Q: What is the target?

A: A bacterial branched-chain amino acid aminotransferase, possibly just one domain of it. The site is mostly loops and strands, with some helix, and mixes acidic side chains, nonpolar patches and exposed backbone.

Q: The target sequence is: MAKSTADFIWFNGEMVPWAEANVHVLTHAMHYGTSVFEGVRCYNTPKGPVVFRHPEHAKRLKDSAKIYRFPIPFTEEEIMEATRETLRQNKLESAYIRPLGFVGNVGLGVCPPEGTVMDLIIAAFPWVHT

The starting binder, a nanobody, is: QVQLQESGGGSVQAGGSLTLSCAASGYIKGIRAMGWFRQAPGKENEGVAAINTNSGGTTYADSVKGRFTISRDNAKDTVYLRMNSLKPEDTAIYYCASARRSNYDFGKMSYWGQGTQVTVSS

Predicted complex (target, then binder):
Amino acid sequence: MAKSTADFIWFNGEMVPWAEANVHVLTHAMHYGTSVFEGVRCYNTPKGPVVFRHPEHAKRLKDSAKIYRFPIPFTEEEIMEATRETLRQNKLESAYIRPLGFVGNVGLGVCPPEGTVMDLIIAAFPWVHT
Amino acid sequence: QVQLQESGGGSVQAGGSLTLSCAASGYIKGIRAMGWFRQAPGKENEGVAAINTNSGGTTYADSVKGRFTISRDNAKDTVYLRMNSLKPEDTAIYYCASARRSNYDFGKMSYWGQGTQVTVSS
Repeated sequence: MAKSTADFIWFNGEMVPWAEANVHVLTHAMHYGTSVFEGVRCYNTPKGPVVFRHPEHAKRLKDSAKIYRFPIPFTEEEIMEATRETLRQNKLESAYIRPLGFVGNVGLGVCPPEGTVMDLIIAAFPWVHT
Repeated sequence: QVQLQESGGGSVQAGGSLTLSCAASGYIKGIRAMGWFRQAPGKENEGVAAINTNSGGTTYADSVKGRFTISRDNAKDTVYLRMNSLKPEDTAIYYCASARRSNYDFGKMSYWGQGTQVTVSS
């Protein structure tokens, strides 16, 4: 049965194979909900693929992380370039894009260690709009 | 891309001490763990020590517990391996490695240094 997912996920600066993009079940975010995300769309246009409202989404993702007081350590431009790289590596021109920031495996105390930063993944999914 | 540069290797008599360092550069914002691995002649690569860059949690191989200490300088993105009470069996090429995911074991490493030789004579 054909998969509707892409081949690679961007994970903290590395393209990892889809099946290897795993987290431990004791990941802080899985227990305490310390995660933020966006829903971003890429449209295939006559001028090529365009990520709709990309700067606004990157800014809002980082602003959401500030609410938890755990920064996403990548700049808005780094997040946008990572998103474009994710599309290129997966050969996608029309896609739904899920950037997800989360507090990783840092121990199960409700308060993570001081200076904790979020992990970031960027997943892209083939999609057909109607 | 991450570049890892080891230093501090050398020769020492049994019972002596060495400190290895590993400086990370390049795209370091994604690093979540760093560690030391070693390979003795004719042996497989084995994990020695690892540190979680968020929590500061450490892991050691049983063969080095109590003798080796891993630490990290957050300001310089550098990890150290202080090796005390060295034995001839510690003779190996020591490799620095980094991972994009934090683990409390010697998880899968993404980037590797070139290695530095440690030789412990009787």

What kind of evidence is there?

A: Structures and binding outcomes alike are computed, not measured. Numbering is sequential along each chain, not by an antibody scheme. Each trial makes substitutions in the reference, the best binder so far.

Q: The first trial is K29→R, N54→Y and R100→H, one in each CDR. Gain, loss or no change?

A: A predicted gain, so this becomes the reference. R29 keeps the salt bridge to target E78 and lies against it too. Y54 trades a hydrogen bond to target V117's backbone for ring contact with P73 and V117. H100 stays against target N12 and E14 but loses some hydrogen bonding. The larger nonpolar surface at 54 may help, though no substitution is isolated.

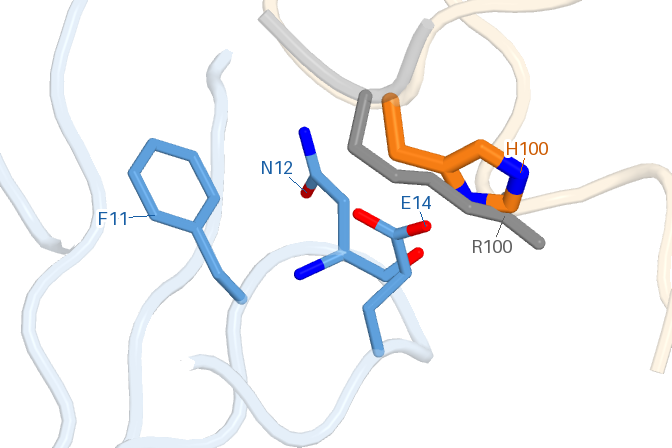
R100→H beside target F11, N12 and E14, with the old side chain gray, the new one orange and the target blue. In every panel, a dashed line is a polar contact in that particular model; the text counts only contacts that most of the models share.

Q: I only want improvements. Do Y27→I and R32→K in CDR1 qualify?

A: They don't; predicted binding goes down. I27 keeps target F74 but loses G13. K32 retains the salt bridge to target D119 but drops arginine's contacts with N12, V117 and M118. Charge alone may not replace arginine's broad, hydrogen-bonding tip.

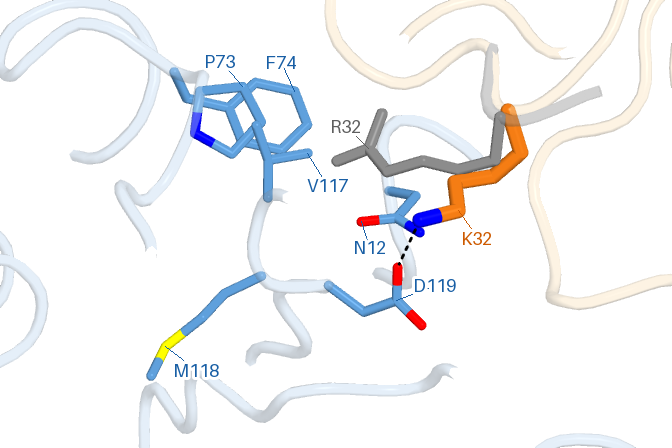
R32→K with target N12, P73, F74, V117, M118 and D119.

Q: How do G57→L in CDR2 and S110→K in CDR3 change affinity?

A: They probably raise it, and both carry forward. L57 brushes target V106 and P113, where glycine made no lasting contact. K110 replaces serine's hydrogen bond to target E14 by resting against it, putting positive charge near an acid. Either could contribute.

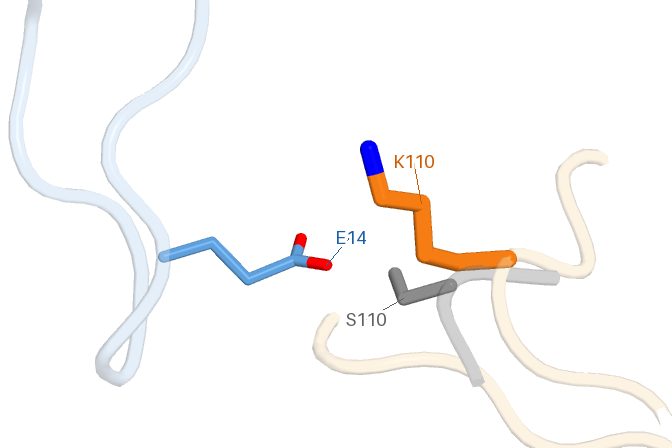
S110→K beside target E14.

Q: Will the target be bound less tightly after R32→A and, in CDR3, Y104→A?

A: Yes, far less tightly, by prediction. A32 loses the salt bridge to target D119 and the hydrogen bond to N12. A104 gives up the ring's spread over target N105 to G107, though it touches V106 and makes a backbone hydrogen bond with N105. Losing arginine's polar links is a plausible cause.

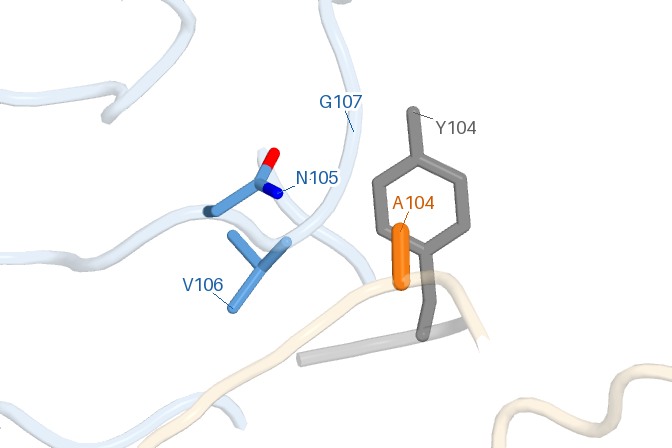
Y104→A with target N105, V106 and G107.

Q: Is binding impaired by Y27→A and G30→L in CDR1?

A: Yes, severely in the prediction. A27 loses target G13, while L30 presses against F74, which glycine only grazed. The binder shifts, and its Y54 leaves target P73 and V117. There may be too little room for leucine at 30.

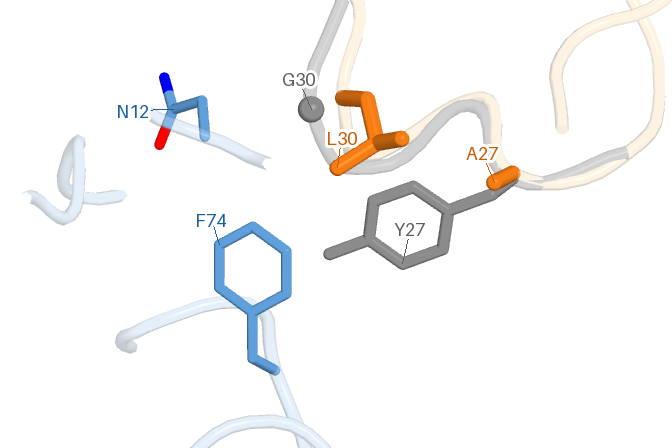
Y27→A and G30→L near target N12 and F74, with the old binder overlaid on the new pose.

Q: Does the variant with Y27→F, R29→S and, in CDR3, R101→W enhance binding?

A: No, it is predicted to reduce binding. F27 touches target G13 as tyrosine did. S29 loses the salt bridge to target E78 and a hydrogen bond to P73's backbone. W101 still meets target F11 but drops the backbone hydrogen bonds to E20 and N22. The arginines' long polar reach seems to be missed.

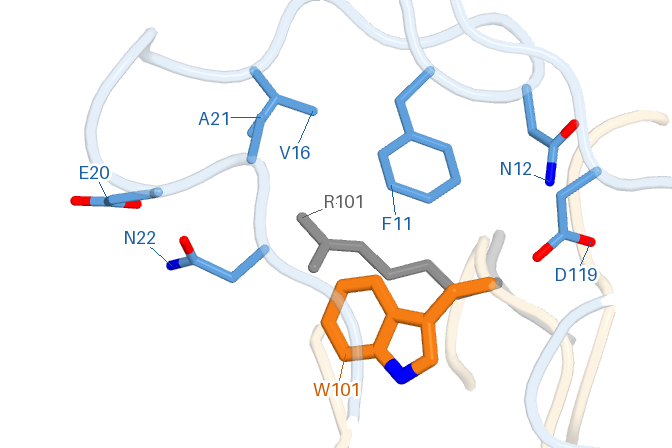
R101→W among target F11, N12, V16, E20, A21, N22 and D119.

Q: Gain or loss from G30→I, Y104→F and CDR2's S55→D?

A: A large predicted loss, with no reliable placement of the binder, so new contacts are unknown. In the reference, G30 sits near target N12 and F74, S55 against P113, and Y104 along N105 to G107. Bulk at 30 or charge at 55 could be responsible.

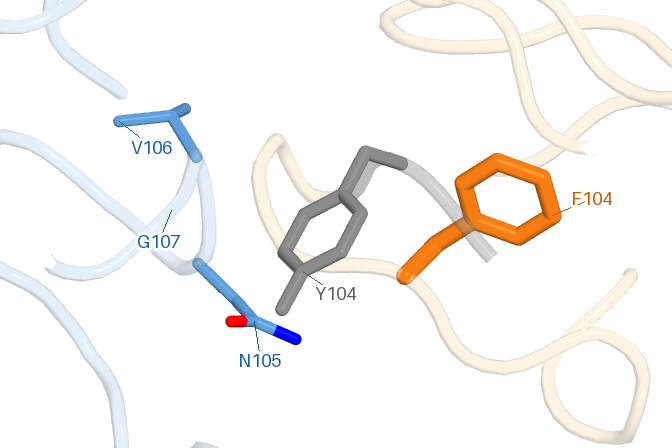
Y104→F near target N105, V106 and G107, with the variant overlaid on the reference pose.

Q: Do Y54→F, Y104→F and CDR3's N103→T qualify as an improvement?

A: They don't; modelled binding falls. F54 preserves contact with target P73 and V117. T103 loses asparagine's hydrogen bond to target N105, and F104 only skims that residue. This points tentatively to CDR3 loosening.

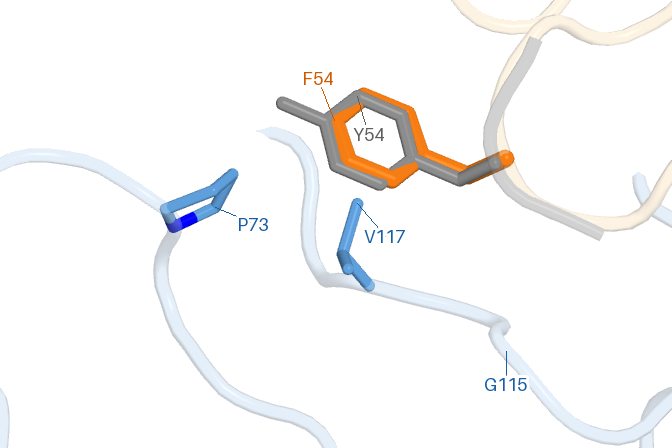
Y54→F with target P73, G115 and V117.

Q: What do Y54→L and N103→L do to affinity?

A: They probably lower it sharply. L54 keeps target V117 but swaps P73 for V106. L103's side chain cannot hydrogen-bond to target N105, and the binder's S102 loses its backbone link to target D119. Greasy side chains alone appear insufficient here.

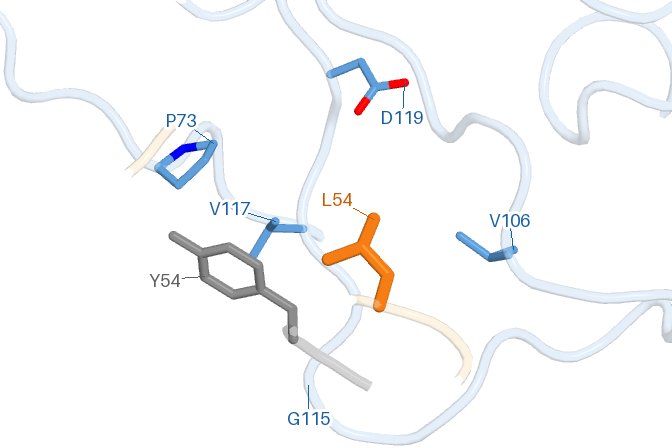
Y54→L among target P73, V106, G115, V117 and D119.

Q: Is the target held less tightly after Y54→N and N103→Y?

A: Yes, in the model. N54 recovers its starting contacts with target V106, T116 and V117's backbone, but leaves P73. Y103 loses the hydrogen bond to target N105, and the binder's S102 lets go of target D119. A ring at 54 seems better suited to reaching the proline.

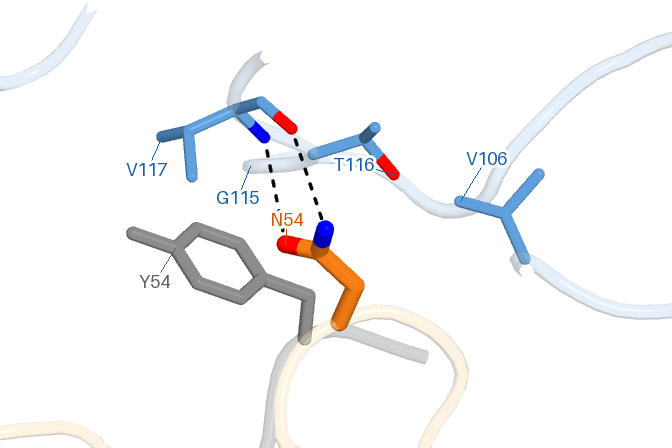
Y54→N with target V106, G115, T116 and V117, the old binder overlaid on the new pose.

Q: Do R32→S and H100→N impair binding?

A: Yes, heavily by prediction, and no convincing complex forms. In the reference both residues hold target N12, with R32 also pairing with D119 and H100 lying against E14. Serine is short and uncharged, so this fits a need for R32, although N100 may share the blame.

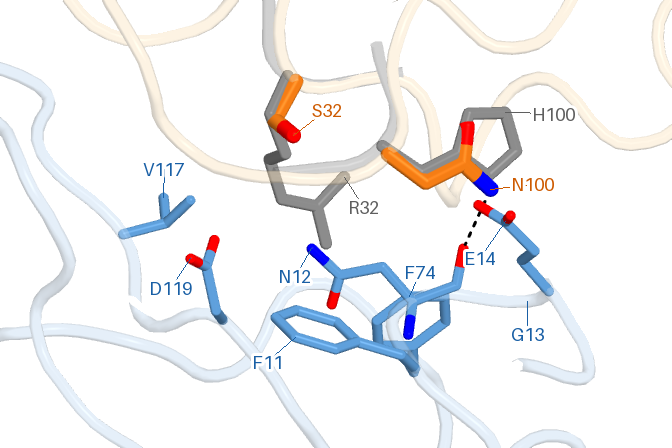
H100→N and R32→S with target F11, N12, G13, E14, F74, V117 and D119.

Q: Does combining Y54→L, N103→A and Y104→F enhance binding?

A: No, computed binding drops steeply. L54 touches target V106 instead of P73 and V117. A103 loses the hydrogen bond to target N105, and F104 keeps only N105 of tyrosine's neighbours. The binder's S102 again loses its backbone link to target D119, suggesting that both loops sit less well.

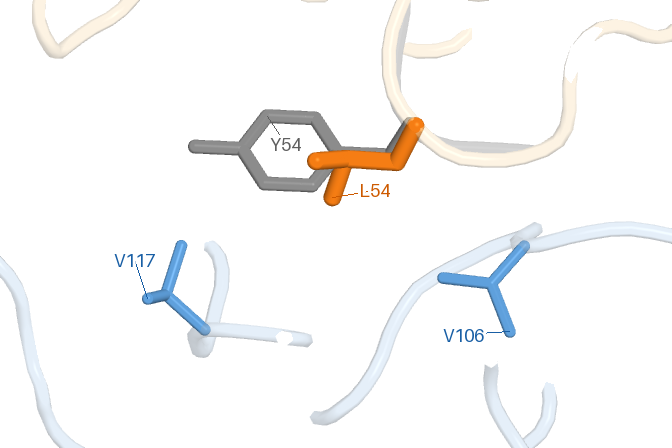
Y54→L beside target V106 and V117, with the old binder overlaid on the new pose.

Q: Gain, loss or no change from S55→N and K110→S?

A: A large predicted loss, leaving the binder's position uncertain. The substitutions enlarge the residue against target P113 and remove the charge beside E14. Since earlier designs dock with S110, suspicion leans toward N55.

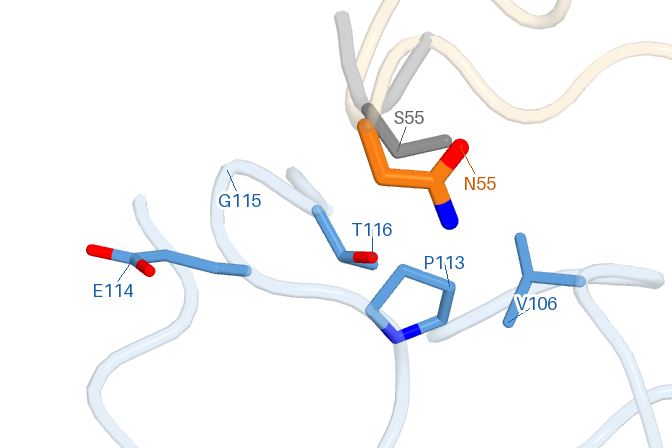
S55→N near target V106, P113, E114, G115 and T116, with the variant overlaid on the reference pose.

Q: Do Y104→L and Y111→M in CDR3 count as an improvement?

A: They do; predicted binding goes up, making this the reference. Y104 lay along target N105 to G107 and Y111 hydrogen-bonded to E14, yet neither replacement keeps a lasting contact. Instead, binder S102, N103 and R29 gain contact with target G104, V106 and F74, respectively. The loops may settle better, but the substituted residues' own contacts don't explain the gain.

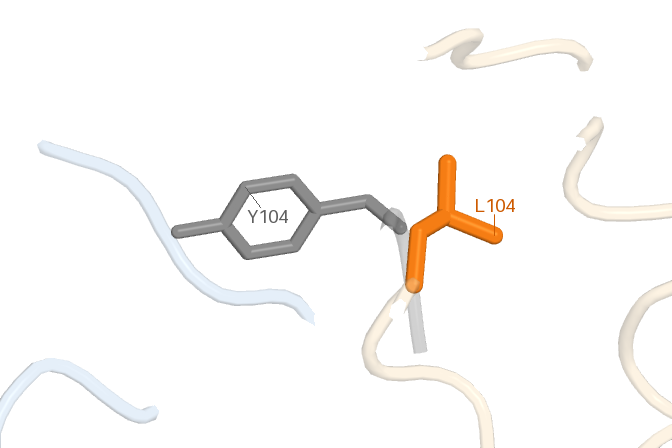
Y104→L with the old binder overlaid on the new pose and no target residue close enough to draw.

Q: How do H100→Y and R101→H change affinity?

A: They probably lower it. Y100 stays by target N12 and E14, with less hydrogen bonding to N12. H101 keeps target F11 but, like tryptophan, loses the backbone hydrogen bonds to E20 and N22. Touching F11 appears to be only part of arginine's job.

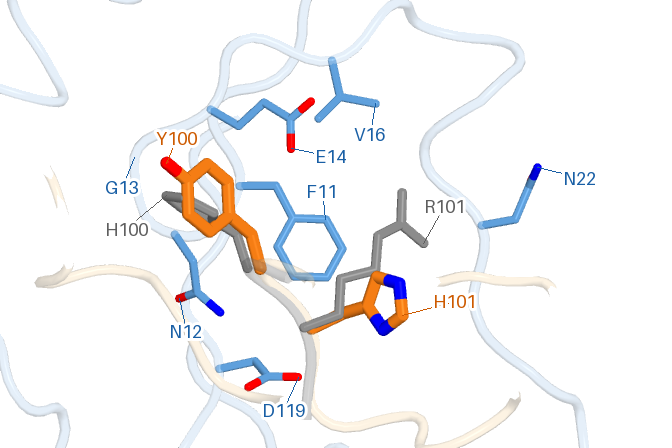
R101→H and H100→Y with target F11, N12, G13, E14, V16, N22 and D119.

Q: Is binding less tight after G30→D, S55→A and CDR3's S102→G?

A: Yes, far less in the prediction, which finds no dependable docking. D30 adds bulk and charge near target F74, and A55 removes a hydroxyl beside P113. G102 lacks the side chain that hydrogen-bonded to target D119. Any of these could matter.

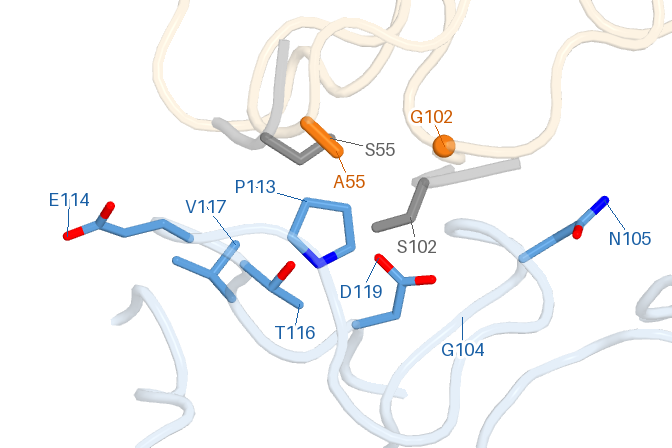
S102→G and S55→A with target G104, N105, P113, E114, T116, V117 and D119.

Q: Is binding impaired by G30→H, Y54→H and R101→A?

A: Yes, a severe loss is predicted, without a trustworthy bound structure. H30 may crowd target N12 and F74, H54 puts a more polar ring where tyrosine met P73 and V117, and A101 removes the side chain reaching F11, E20 and N22.

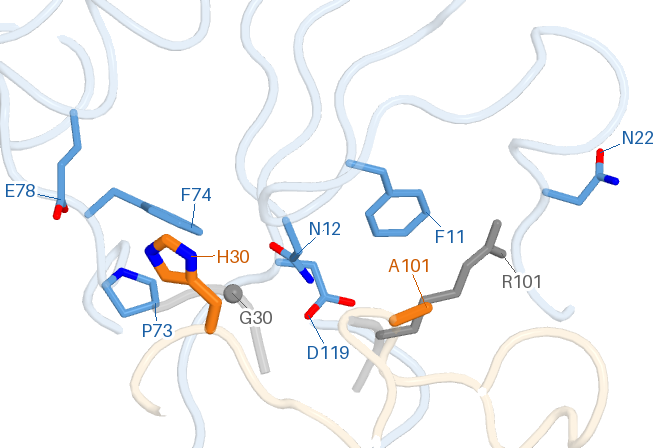
R101→A and G30→H with target F11, N12, N22, P73, F74, E78 and D119.

Q: Which design is best overall?

A: The one carrying K29→R, N54→Y, G57→L, R100→H, Y104→L, S110→K and Y111→M. It is predicted to bind far better than the start, with a confidently modelled interface.

Its sequence is: QVQLQESGGGSVQAGGSLTLSCAASGYIRGIRAMGWFRQAPGKENEGVAAINTYSGLTTYADSVKGRFTISRDNAKDTVYLRMNSLKPEDTAIYYCASAHRSNLDFGKMKMWGQGTQVTVSS

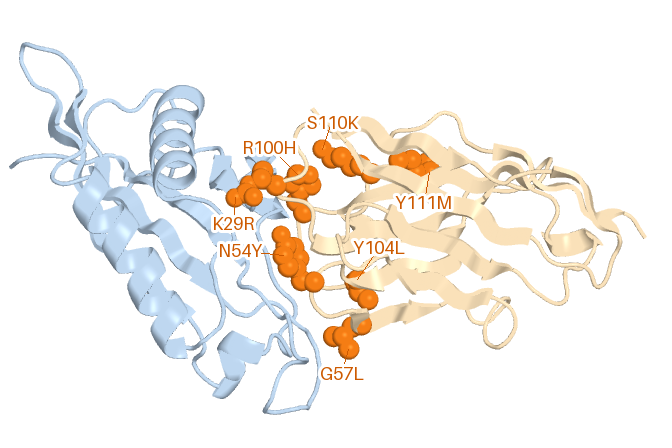
The final complex, target pale blue and binder pale orange, with side chains that differ from the start as orange spheres.

Q: What does this target want from a binder?

A: The predictions favor positive side chains facing its acids: binder R29 at E78, R32 at D119 and K110 at E14. They favor hydrogen bonding from binder R32 and H100 to target N12, from R101 to the E20 and N22 backbone, and from S102 to D119. For nonpolar contact, they favor binder Y54 across target P73 and V117, with S55 and L57 beside P113. N103 is worth keeping near target N105 and V106, while the binder needs no ring at 104 or 111.

They disfavor replacing binder R32, R101, Y54, S55 or N103, or giving G30 a side chain. Every such variant fares worse, but substitutions always come in groups, so each position's role remains an inference.